The target is the Holliday junction DNA helicase RuvB C-terminal domain-containing protein from Hyphomicrobiales.

Target sequence: MDLIRLDRRYLLLIAETFLGGPVGIETIAAALSEPRDAIEDIVEPYLLQQGFIQRTARGRILTEKAWSHLGLAAPASTSIQKRTQLY

Starting nanobody binder, numbered sequentially along the chain: QWQLVESGGGLVQAGGSLRLSCTASGRILSDSTTGWYRQTAGNEREWVAYISILGNTKYADSVKGRFTISRDNAKNTVYLQMNSLKPEDTAVYYCAASRRVGRNYRSASFYDSWGQGTPVTVSS

The two are predicted to dock like this:
């Protein structure tokens, strides 16, 4: 039983494939092979509440808390600082 | 503190097969990028194969179609299945792992942990 929880798959996808984002919900849903509304309405509210992602004008990004939670080194040109106006 | 240990090397005739193993302690390989490198005497280490955290694989052109990288998360082990071996595949094989993600996985500096190596000799 090597299933990874959907919320962890979500975070790993953004980290590995999109280098922390930004990435749009349609792209995330397609890559996870899940319905968009399941991701937007069930997975993302928890991740937003926990401070693991932010929704920006250009899509979802991982926070520094998410990188630490995953045990990964954020890329050198971190996307987490690109949209400071969202604070 | 984590360590990578390779095993499965040895002597094999050309056309034969070997499966190398890389087992980690102190860290989980399913949360890491893992690669295989090889080195012949007098040369720099050559990238061979890579498996990403999500399980995407890439291979050097010289081994594509003959080698397969895979991961067994329950055993915390990454494998390199080497088929149709040629004398040119003779080398010391190293596994490497990293907390980094991205496209720089062919660079040795991408990896933050290395095994000690397992020698493979392919006789003609």
């Amino acid at each position: 039983m090597d299933l990874i929880r959907l919320d962890r798959r979500y975070l790993l996808l953004i980290a590995e494939t999109f280098l922390g984002g930004p990435v749009g919900i349609e792209t995330i849903a397609a890559a996870l092979s899940e319905p968009r509304d399941a991701i937007e309405d069930i997975v993302e509210p928890y991740l937003l509440q926990q401070g693991f992602i932010q929704r920006t004008a250009r899509g979802r990004i991982l926070t520094e808390k998410a990188w630490s939670h995953l045990g990964l080194a954020a890329p050198a040109s971190t996307s987490i600082q690109k949209r400071t106006q969202l604070y | 503190q984590w360590q990578l240990v390779e095993s499965g090397g040895g002597l094999v005739q050309a056309g034969g097969s070997l499966r190398l193993s890389c087992t980690a302690s102190g860290r989980i390989l399913s949360d890491s990028t893992t690669g295989w490198y090889r080195q012949t005497a007098g040369n720099e280490r050559e990238w061979v194969a890579y498996i990403s955290i999500l399980g995407n694989t890439k291979y050097a052109d010289s081994v594509k179609g003959r080698f397969t990288i895979s991961r067994d998360n329950a055993k915390n082990t990454v494998y390199l299945q080497m088929n149709s071996l040629k004398p040119e595949d003779t080398a010391v094989y190293y596994c490497a792992a990293s907390r980094r993600v991205g496209r720089n996985y062919r660079s040795a500096s991408f990896y933050d942990s290395w095994g000690q190596g397992t020698p493979v000799t392919v006789s003609s």

All structures and binding outcomes here come from computation, and none has been measured.

## Step 1: Positions 54 and 99

What happens with L54V + R99I, in the binder's CDR2 and CDR3 loops? Predicted binding is far weaker, so the starting design remains the parent sequence. In it, binder Leu54 rests against Leu12 and Glu16 on a target helix and hydrogen-bonds to Glu16 through its backbone. Binder Arg99 lies against the target's Leu72 and pairs backbones with the neighbouring Ala73.

Both replacements are shorter and branch close to the backbone, which may cost them reach. The model cannot place this variant reliably, and either edit could be responsible.

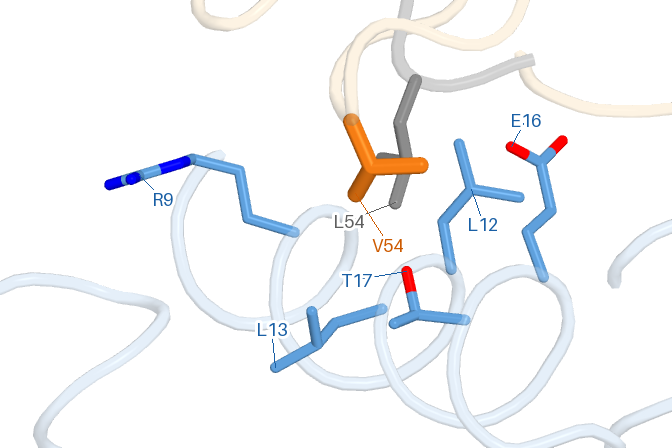
L54V is shown near target Arg9, Leu12, Leu13 and Glu16, with the old side chain gray, the new one orange and target residues blue. In every panel, a dashed line is a polar contact in that particular model; the text counts only contacts that most of the models share.

## Step 2: Arginines in CDR3

How does the binder respond to G102R + Y105R? It scores below the parent sequence. Binder Gly102 only grazes target Leu19, and binder Tyr105 has no consistent partner, so the old contacts explain little, and the variant's position is uncertain. Lost glycine flexibility or extra charge in an arginine-rich loop might contribute.

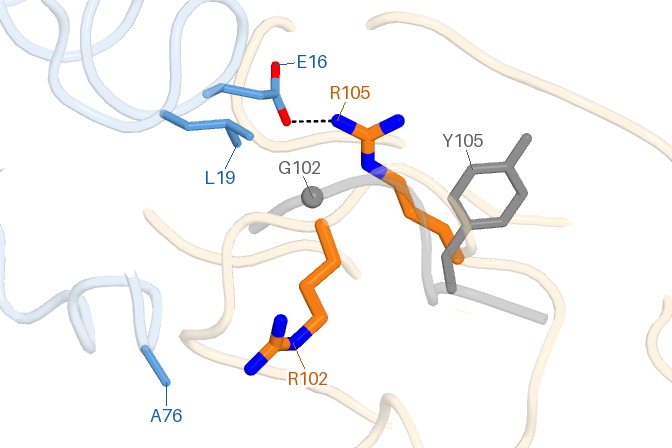
G102R + Y105R is shown with target Glu16, Leu19 and Ala76.

## Step 3: Proline and leucine

What does L54P + R99L do to CDR2 and CDR3? It brings a large predicted loss, with no dependable bound arrangement. Proline lacks a backbone amide hydrogen, so it could break the hydrogen bond from binder Leu54 to target Glu16. Leucine, meanwhile, lacks the length and polar tip that binder Arg99 brings alongside target Leu72. Either change could matter.

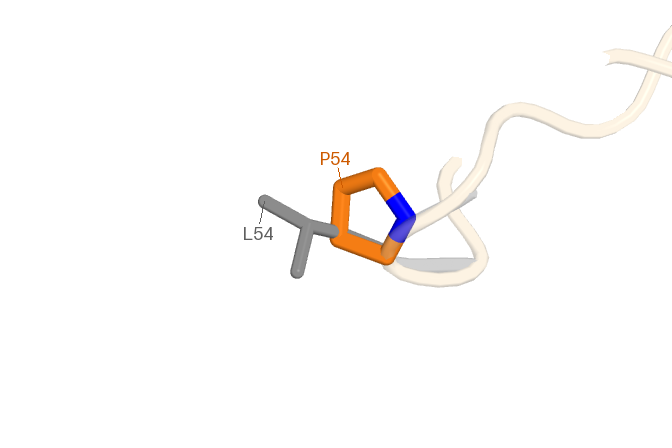
L54P is shown with the old binder laid onto the new pose and no target residues drawn.

## Step 4: Isoleucines in CDR1 and CDR2

How does T33I + S52I fare? The design is more likely to bind, by the model, and becomes the parent sequence. In CDR2, Ser52's hydrogen bond to target Glu16 gives way to Ile52 nestling against the same residue. In CDR1, Ile33 brushes that glutamate, where Thr33 had no lasting contact.

The neighbours adjust too. Binder Ile53 now leans on target Glu16, binder Leu54 shifts its packing from Glu16 to target Arg9, and binder Val101 picks up target Ala15. Glutamate has a hydrocarbon stem beneath its charge, which may suit a nonpolar partner, though this step cannot divide the credit between the edits.

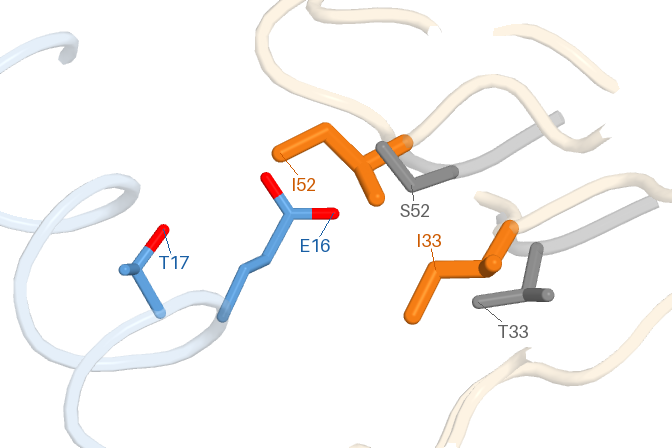
T33I + S52I is shown beside target Glu16 and Thr17.

## Step 5: Serine at position 52

What if I52S alone restores the CDR2 serine? Predicted binding is weaker, and Ile52 stays. Without its packing against target Glu16, the model finds no convincing placement for the binder. Since binder Ile33 is still present, this isolates a contribution from Ile52 and suggests that nonpolar bulk serves this spot better than a small hydroxyl group.

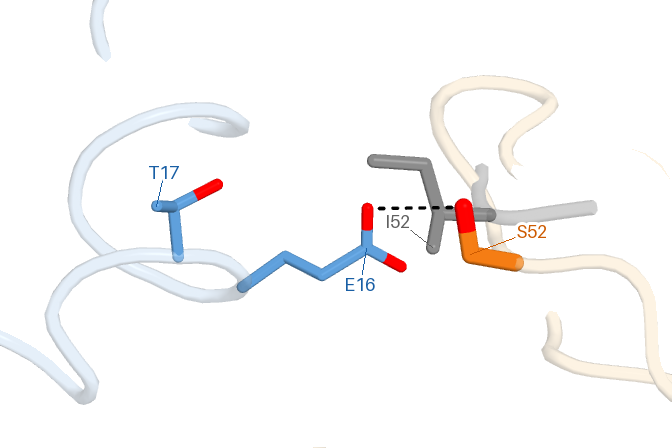
I52S is shown beside target Glu16 and Thr17.

## Step 6: Rings at positions 33 and 100

Where does I33H + R100W, in CDR1 and CDR3, leave the design? It scores far below the parent sequence. Binder Ile33 and Arg100 only skim target Glu16 and Ala73, respectively. Rigid rings may be hard to accommodate at these margins, but the variant's pose is too uncertain to show a clash.

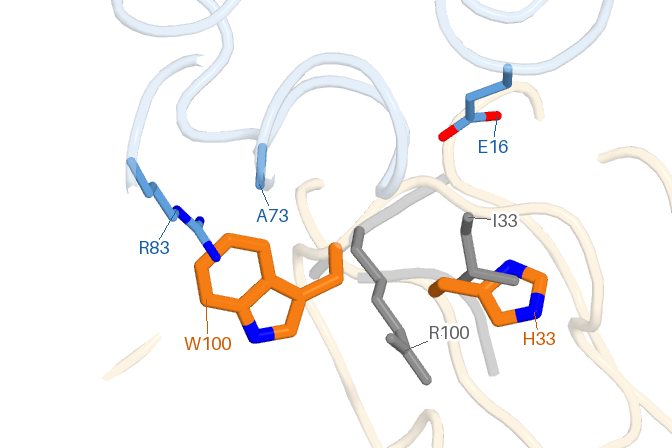
I33H + R100W is shown with target Glu16, Ala73 and Arg83.

## Step 7: A methyl group in CDR3

Does S98T change anything? It gives a predicted gain and joins the parent sequence. Neither serine nor threonine at binder position 98 keeps contact with the target. Nearby, however, binder Val101 gains packing with target Leu72 and gives up target Ala15, Glu16 and Leu19. Threonine's branched side chain may bias the shape of CDR3, settling it toward the target's loop.

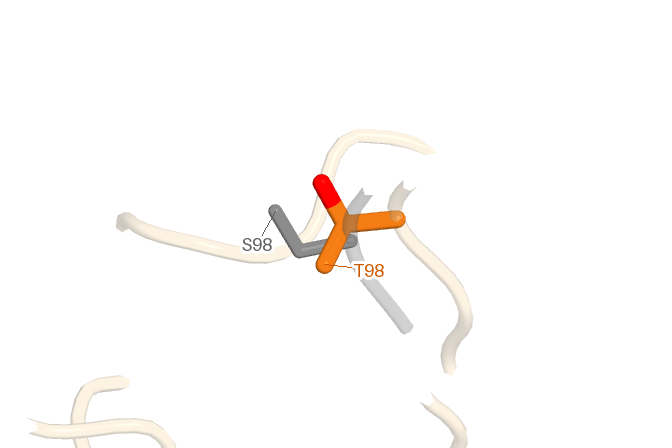
S98T is shown with no target residue close enough to draw.

## Step 8: Hydroxyls at positions 52 and 112

What comes of I52T + D112S, in CDR2 and CDR3? The design is less likely to bind, by the model. Binder Thr52 both touches and hydrogen-bonds to target Glu16, but binder Ile53 loses its packing there, and binder Leu54 slips from target Arg9 back to Glu16. Binder position 112 has no steady partner either way.

The added hydrogen bond may not repay the altered CDR2 packing, although D112S could also contribute indirectly.

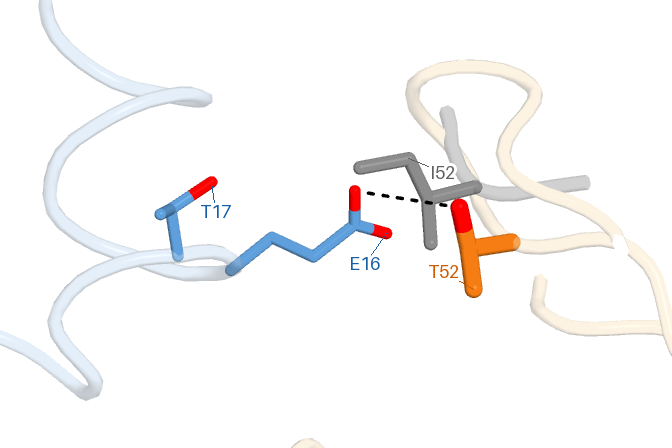
I52T is shown beside target Glu16 and Thr17.

## Step 9: A tyrosine and a charge reversal

What is the effect of S32Y + R106D, in CDR1 and CDR3? Predicted binding is stronger, and both edits enter the parent sequence. Neither position holds a target contact before or after, so the contacts do not explain the result. Tyrosine might support the loop's shape, or aspartate might temper CDR3's positive charge, but both ideas are conjecture.

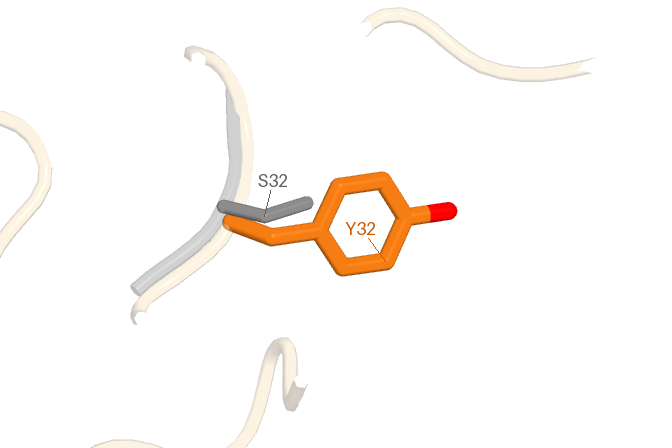
S32Y is shown with no target residue close enough to draw.

## Step 10: Nonpolar shapes in CDR2

How does I52L + L54F compare? It scores below the parent sequence. Binder Leu52 still sits against target Glu16. Binder Phe54 keeps the backbone hydrogen bond to that residue and the contacts with target Arg9, Leu12 and Leu13, and also reaches target Leu32.

Touching more of the target is evidently no guarantee of a predicted gain. Leucine's different branching or the ring's bulk may fit less comfortably, though the contacts reveal no clear fault.

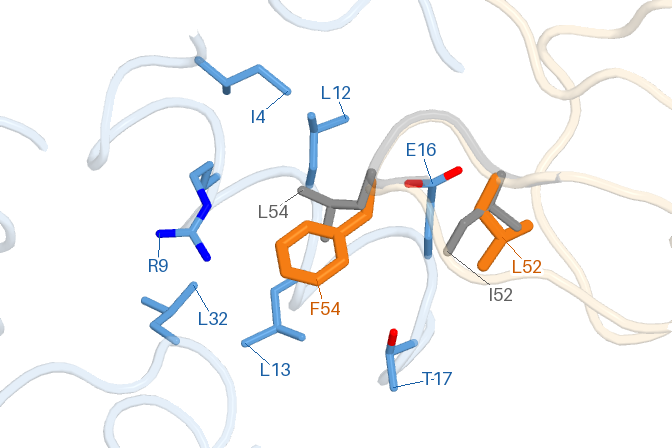
I52L + L54F is shown with target Arg9, Leu12, Leu13, Glu16 and Leu32.

## Step 11: Isoleucine at position 99

What does the CDR3 edit R99I do by itself? It causes a large predicted loss. In the parent sequence, binder Arg99 lies along target Gly71 and Leu72, hydrogen-bonds to the Gly71 backbone and pairs its own backbone with target Ala73. With isoleucine, no reliable complex emerges.

Arginine's long stem and hydrogen-bonding tip seem well matched to this loop, and isoleucine offers neither. This edit may also account for much of the result in step 1.

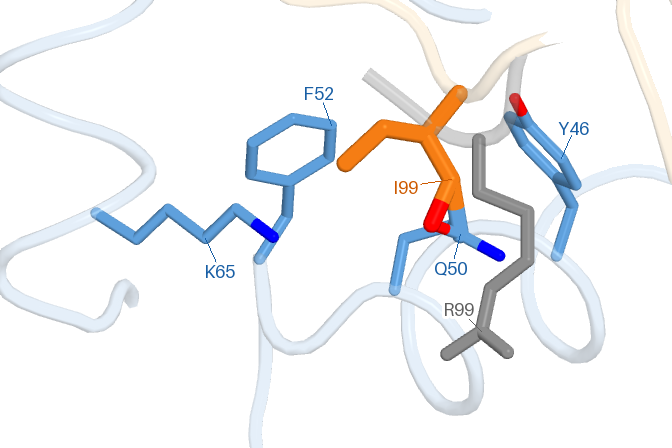
R99I is shown with the old binder laid onto the new pose, near target Tyr46, Gln50, Phe52 and Lys65.

## Step 12: Methionine and phenylalanine

How does CDR3 take R99M + V101F? Predicted binding is far weaker, and the binder's placement becomes uncertain. Methionine keeps much of binder Arg99's length but cannot reproduce its side-chain hydrogen bond to target Gly71. Binder Val101 fits among target Trp67, Leu72 and Pro75 while pairing backbones with Ala73, an arrangement phenylalanine might crowd. The two effects cannot be separated here.

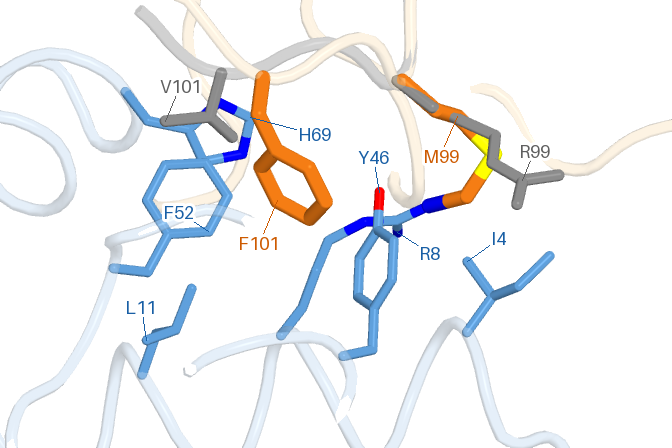
R99M + V101F is shown with the old binder laid onto the new pose, near target Ile4, Arg8, Leu11, Tyr46, Phe52 and His69.

## Step 13: Serine and arginine

What follows from I52S + Y105R, in CDR2 and CDR3? The design is far less likely to bind, by the model. Binder Ser52 trades packing for a hydrogen bond to target Glu16, and binder Leu54 moves against that glutamate. Binder Arg105 hydrogen-bonds to its backbone, where Tyr105 made only glancing contact. As in step 5, losing Ile52 probably matters, and the new polar contacts do not appear to compensate.

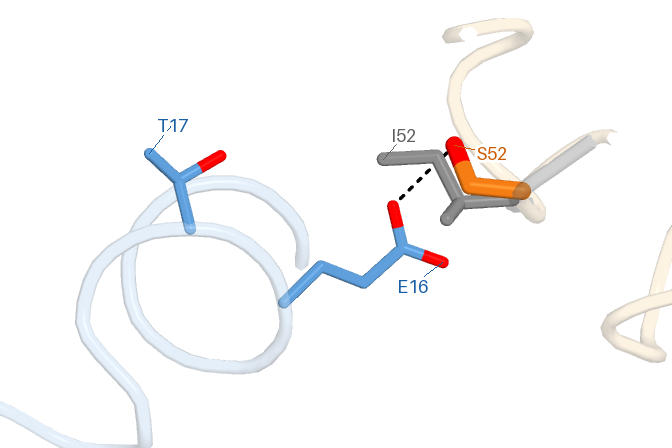
I52S is shown with target Glu16 and Thr17.

## Step 14: Leucine at position 105

What does Y105L do in CDR3? Predicted binding is about unchanged, and the parent sequence keeps its tyrosine. Binder Tyr105's faint contact with target Glu16 disappears with leucine, suggesting that neither the ring nor its hydroxyl contributes much to the interface.

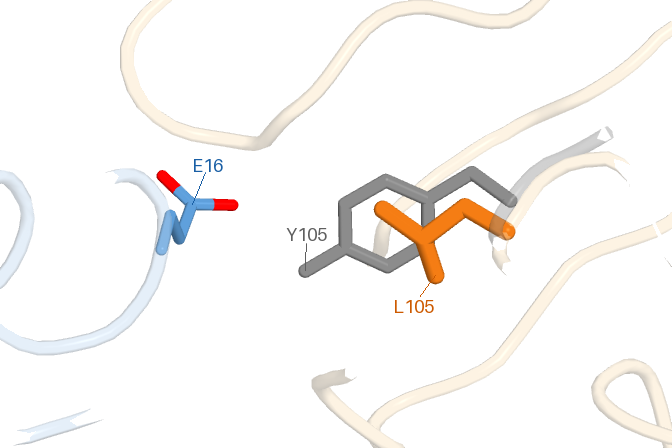
Y105L is shown with target Glu16.

## Step 15: Serine and valine

Where does I52S + D106V, in CDR2 and CDR3, land? It scores far below the parent sequence. Binder Ser52 again swaps packing against target Glu16 for a hydrogen bond, while binder Leu54 leaves target Arg9 for Glu16. This partly undoes the rearrangement of step 4, a plausible cause. Binder position 106 has no regular target partner in either form, though removing its charge may add to the predicted loss.

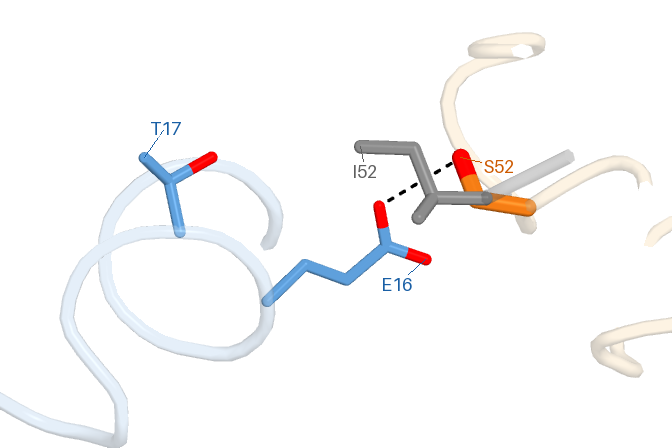
I52S is shown next to target Glu16 and Thr17.

## Step 16: Positions 54 and 102

What happens with L54I + G102M, in CDR2 and CDR3? It scores about level with the parent sequence and is not carried forward. Binder Ile54 preserves leucine's contacts with target Arg9, Leu12 and Leu13 and its backbone hydrogen bond to Glu16. Binder Met102 brushes target Glu16 and Leu19, where glycine brushed Leu19 and Pro75. A similarly sized aliphatic residue seems acceptable at 54, and glycine looks dispensable at 102.

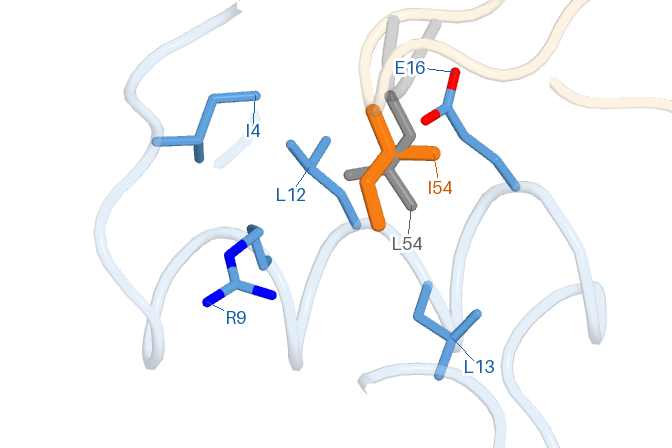
L54I is shown with target Ile4, Arg9, Leu12, Leu13 and Glu16.

## Step 17: Threonine and serine

How does I52T + T98S, in CDR2 and CDR3, turn out? It is a large predicted loss. Binder Thr52 hydrogen-bonds to target Glu16, but neither it nor binder Ile53 now packs against that residue. Binder Ser98, like the threonine it replaces, has no stable target contact, yet it reverses the favorable edit of step 7. Both changes probably contribute.

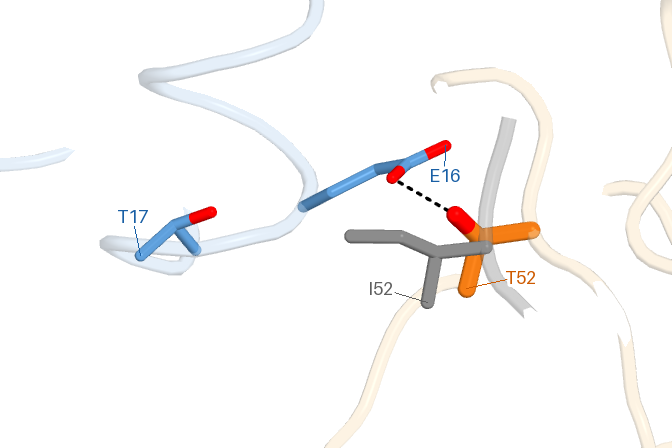
I52T is shown with target Glu16 and Thr17.

## Step 18: Positions 101 and 105

What does V101Y + Y105R do to CDR3? Predicted binding is far weaker, with no trustworthy docking arrangement. Tyrosine may be too large for binder Val101's place among target Trp67, Leu72 and Pro75. Binder Tyr105 only skims target Glu16, but every variant carrying Y105R scores below its parent sequence, so the blame cannot go to V101Y alone.

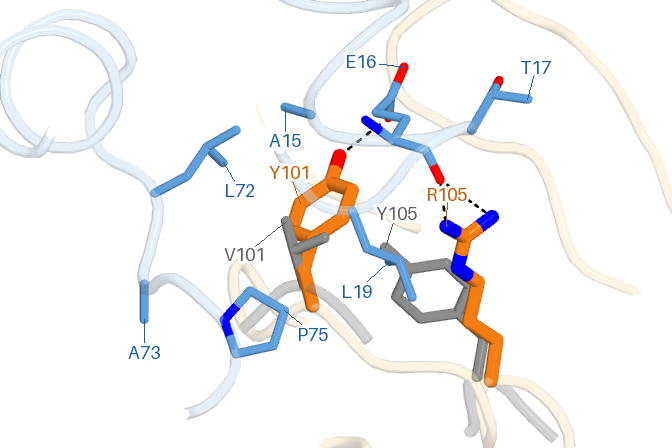
V101Y + Y105R is shown with target Glu16, Leu19, Leu72, Ala73 and Pro75.

## The resulting design

The best design overall is the parent sequence from step 9, carrying S32Y + T33I + S52I + S98T + R106D. It scores far above the start, and the model is moderately confident in its interface.

Final sequence: QWQLVESGGGLVQAGGSLRLSCTASGRILSDYITGWYRQTAGNEREWVAYIIILGNTKYADSVKGRFTISRDNAKNTVYLQMNSLKPEDTAVYYCAATRRVGRNYDSASFYDSWGQGTPVTVSS

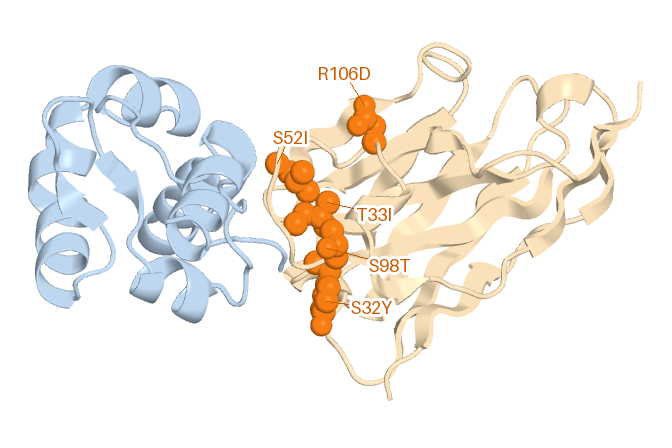
The whole final complex is shown with the target pale blue, the binder pale orange and side chains that differ from the start as orange spheres.

## What this target wants

Along the target helix, the predictions favor aliphatic side chains in CDR2. Binder Ile52 rests against target Glu16, binder Ile53 spans target Leu12, Glu16 and Leu72, and leucine or isoleucine at binder position 54 covers target Arg9, Leu12 and Leu13. The binder backbone at 53 and 54 already hydrogen-bonds to Glu16, which may be why a hydroxyl at 52 is unnecessary.

Along the target loop from Gly71 to Pro75, they favor a long, hydrogen-bonding arginine at binder position 99 and, less certainly, a compact valine at 101, both pairing backbones with target Ala73. Binder Asp31 forms a salt bridge with target Arg8, and binder Arg103 lies against target Leu19, though no edit tests either. Away from direct contact, the predictions favor binder Thr98 and the combination of Tyr32 with Asp106.

The clearest edits to avoid are I52S and R99I, each a predicted loss alone. Threonine or leucine at binder position 52, other nonpolar replacements at 99, valine, proline or phenylalanine at 54, aromatic rings at 33, 100 or 101, and arginine at 105 also warrant caution, though the evidence against them comes only from paired edits.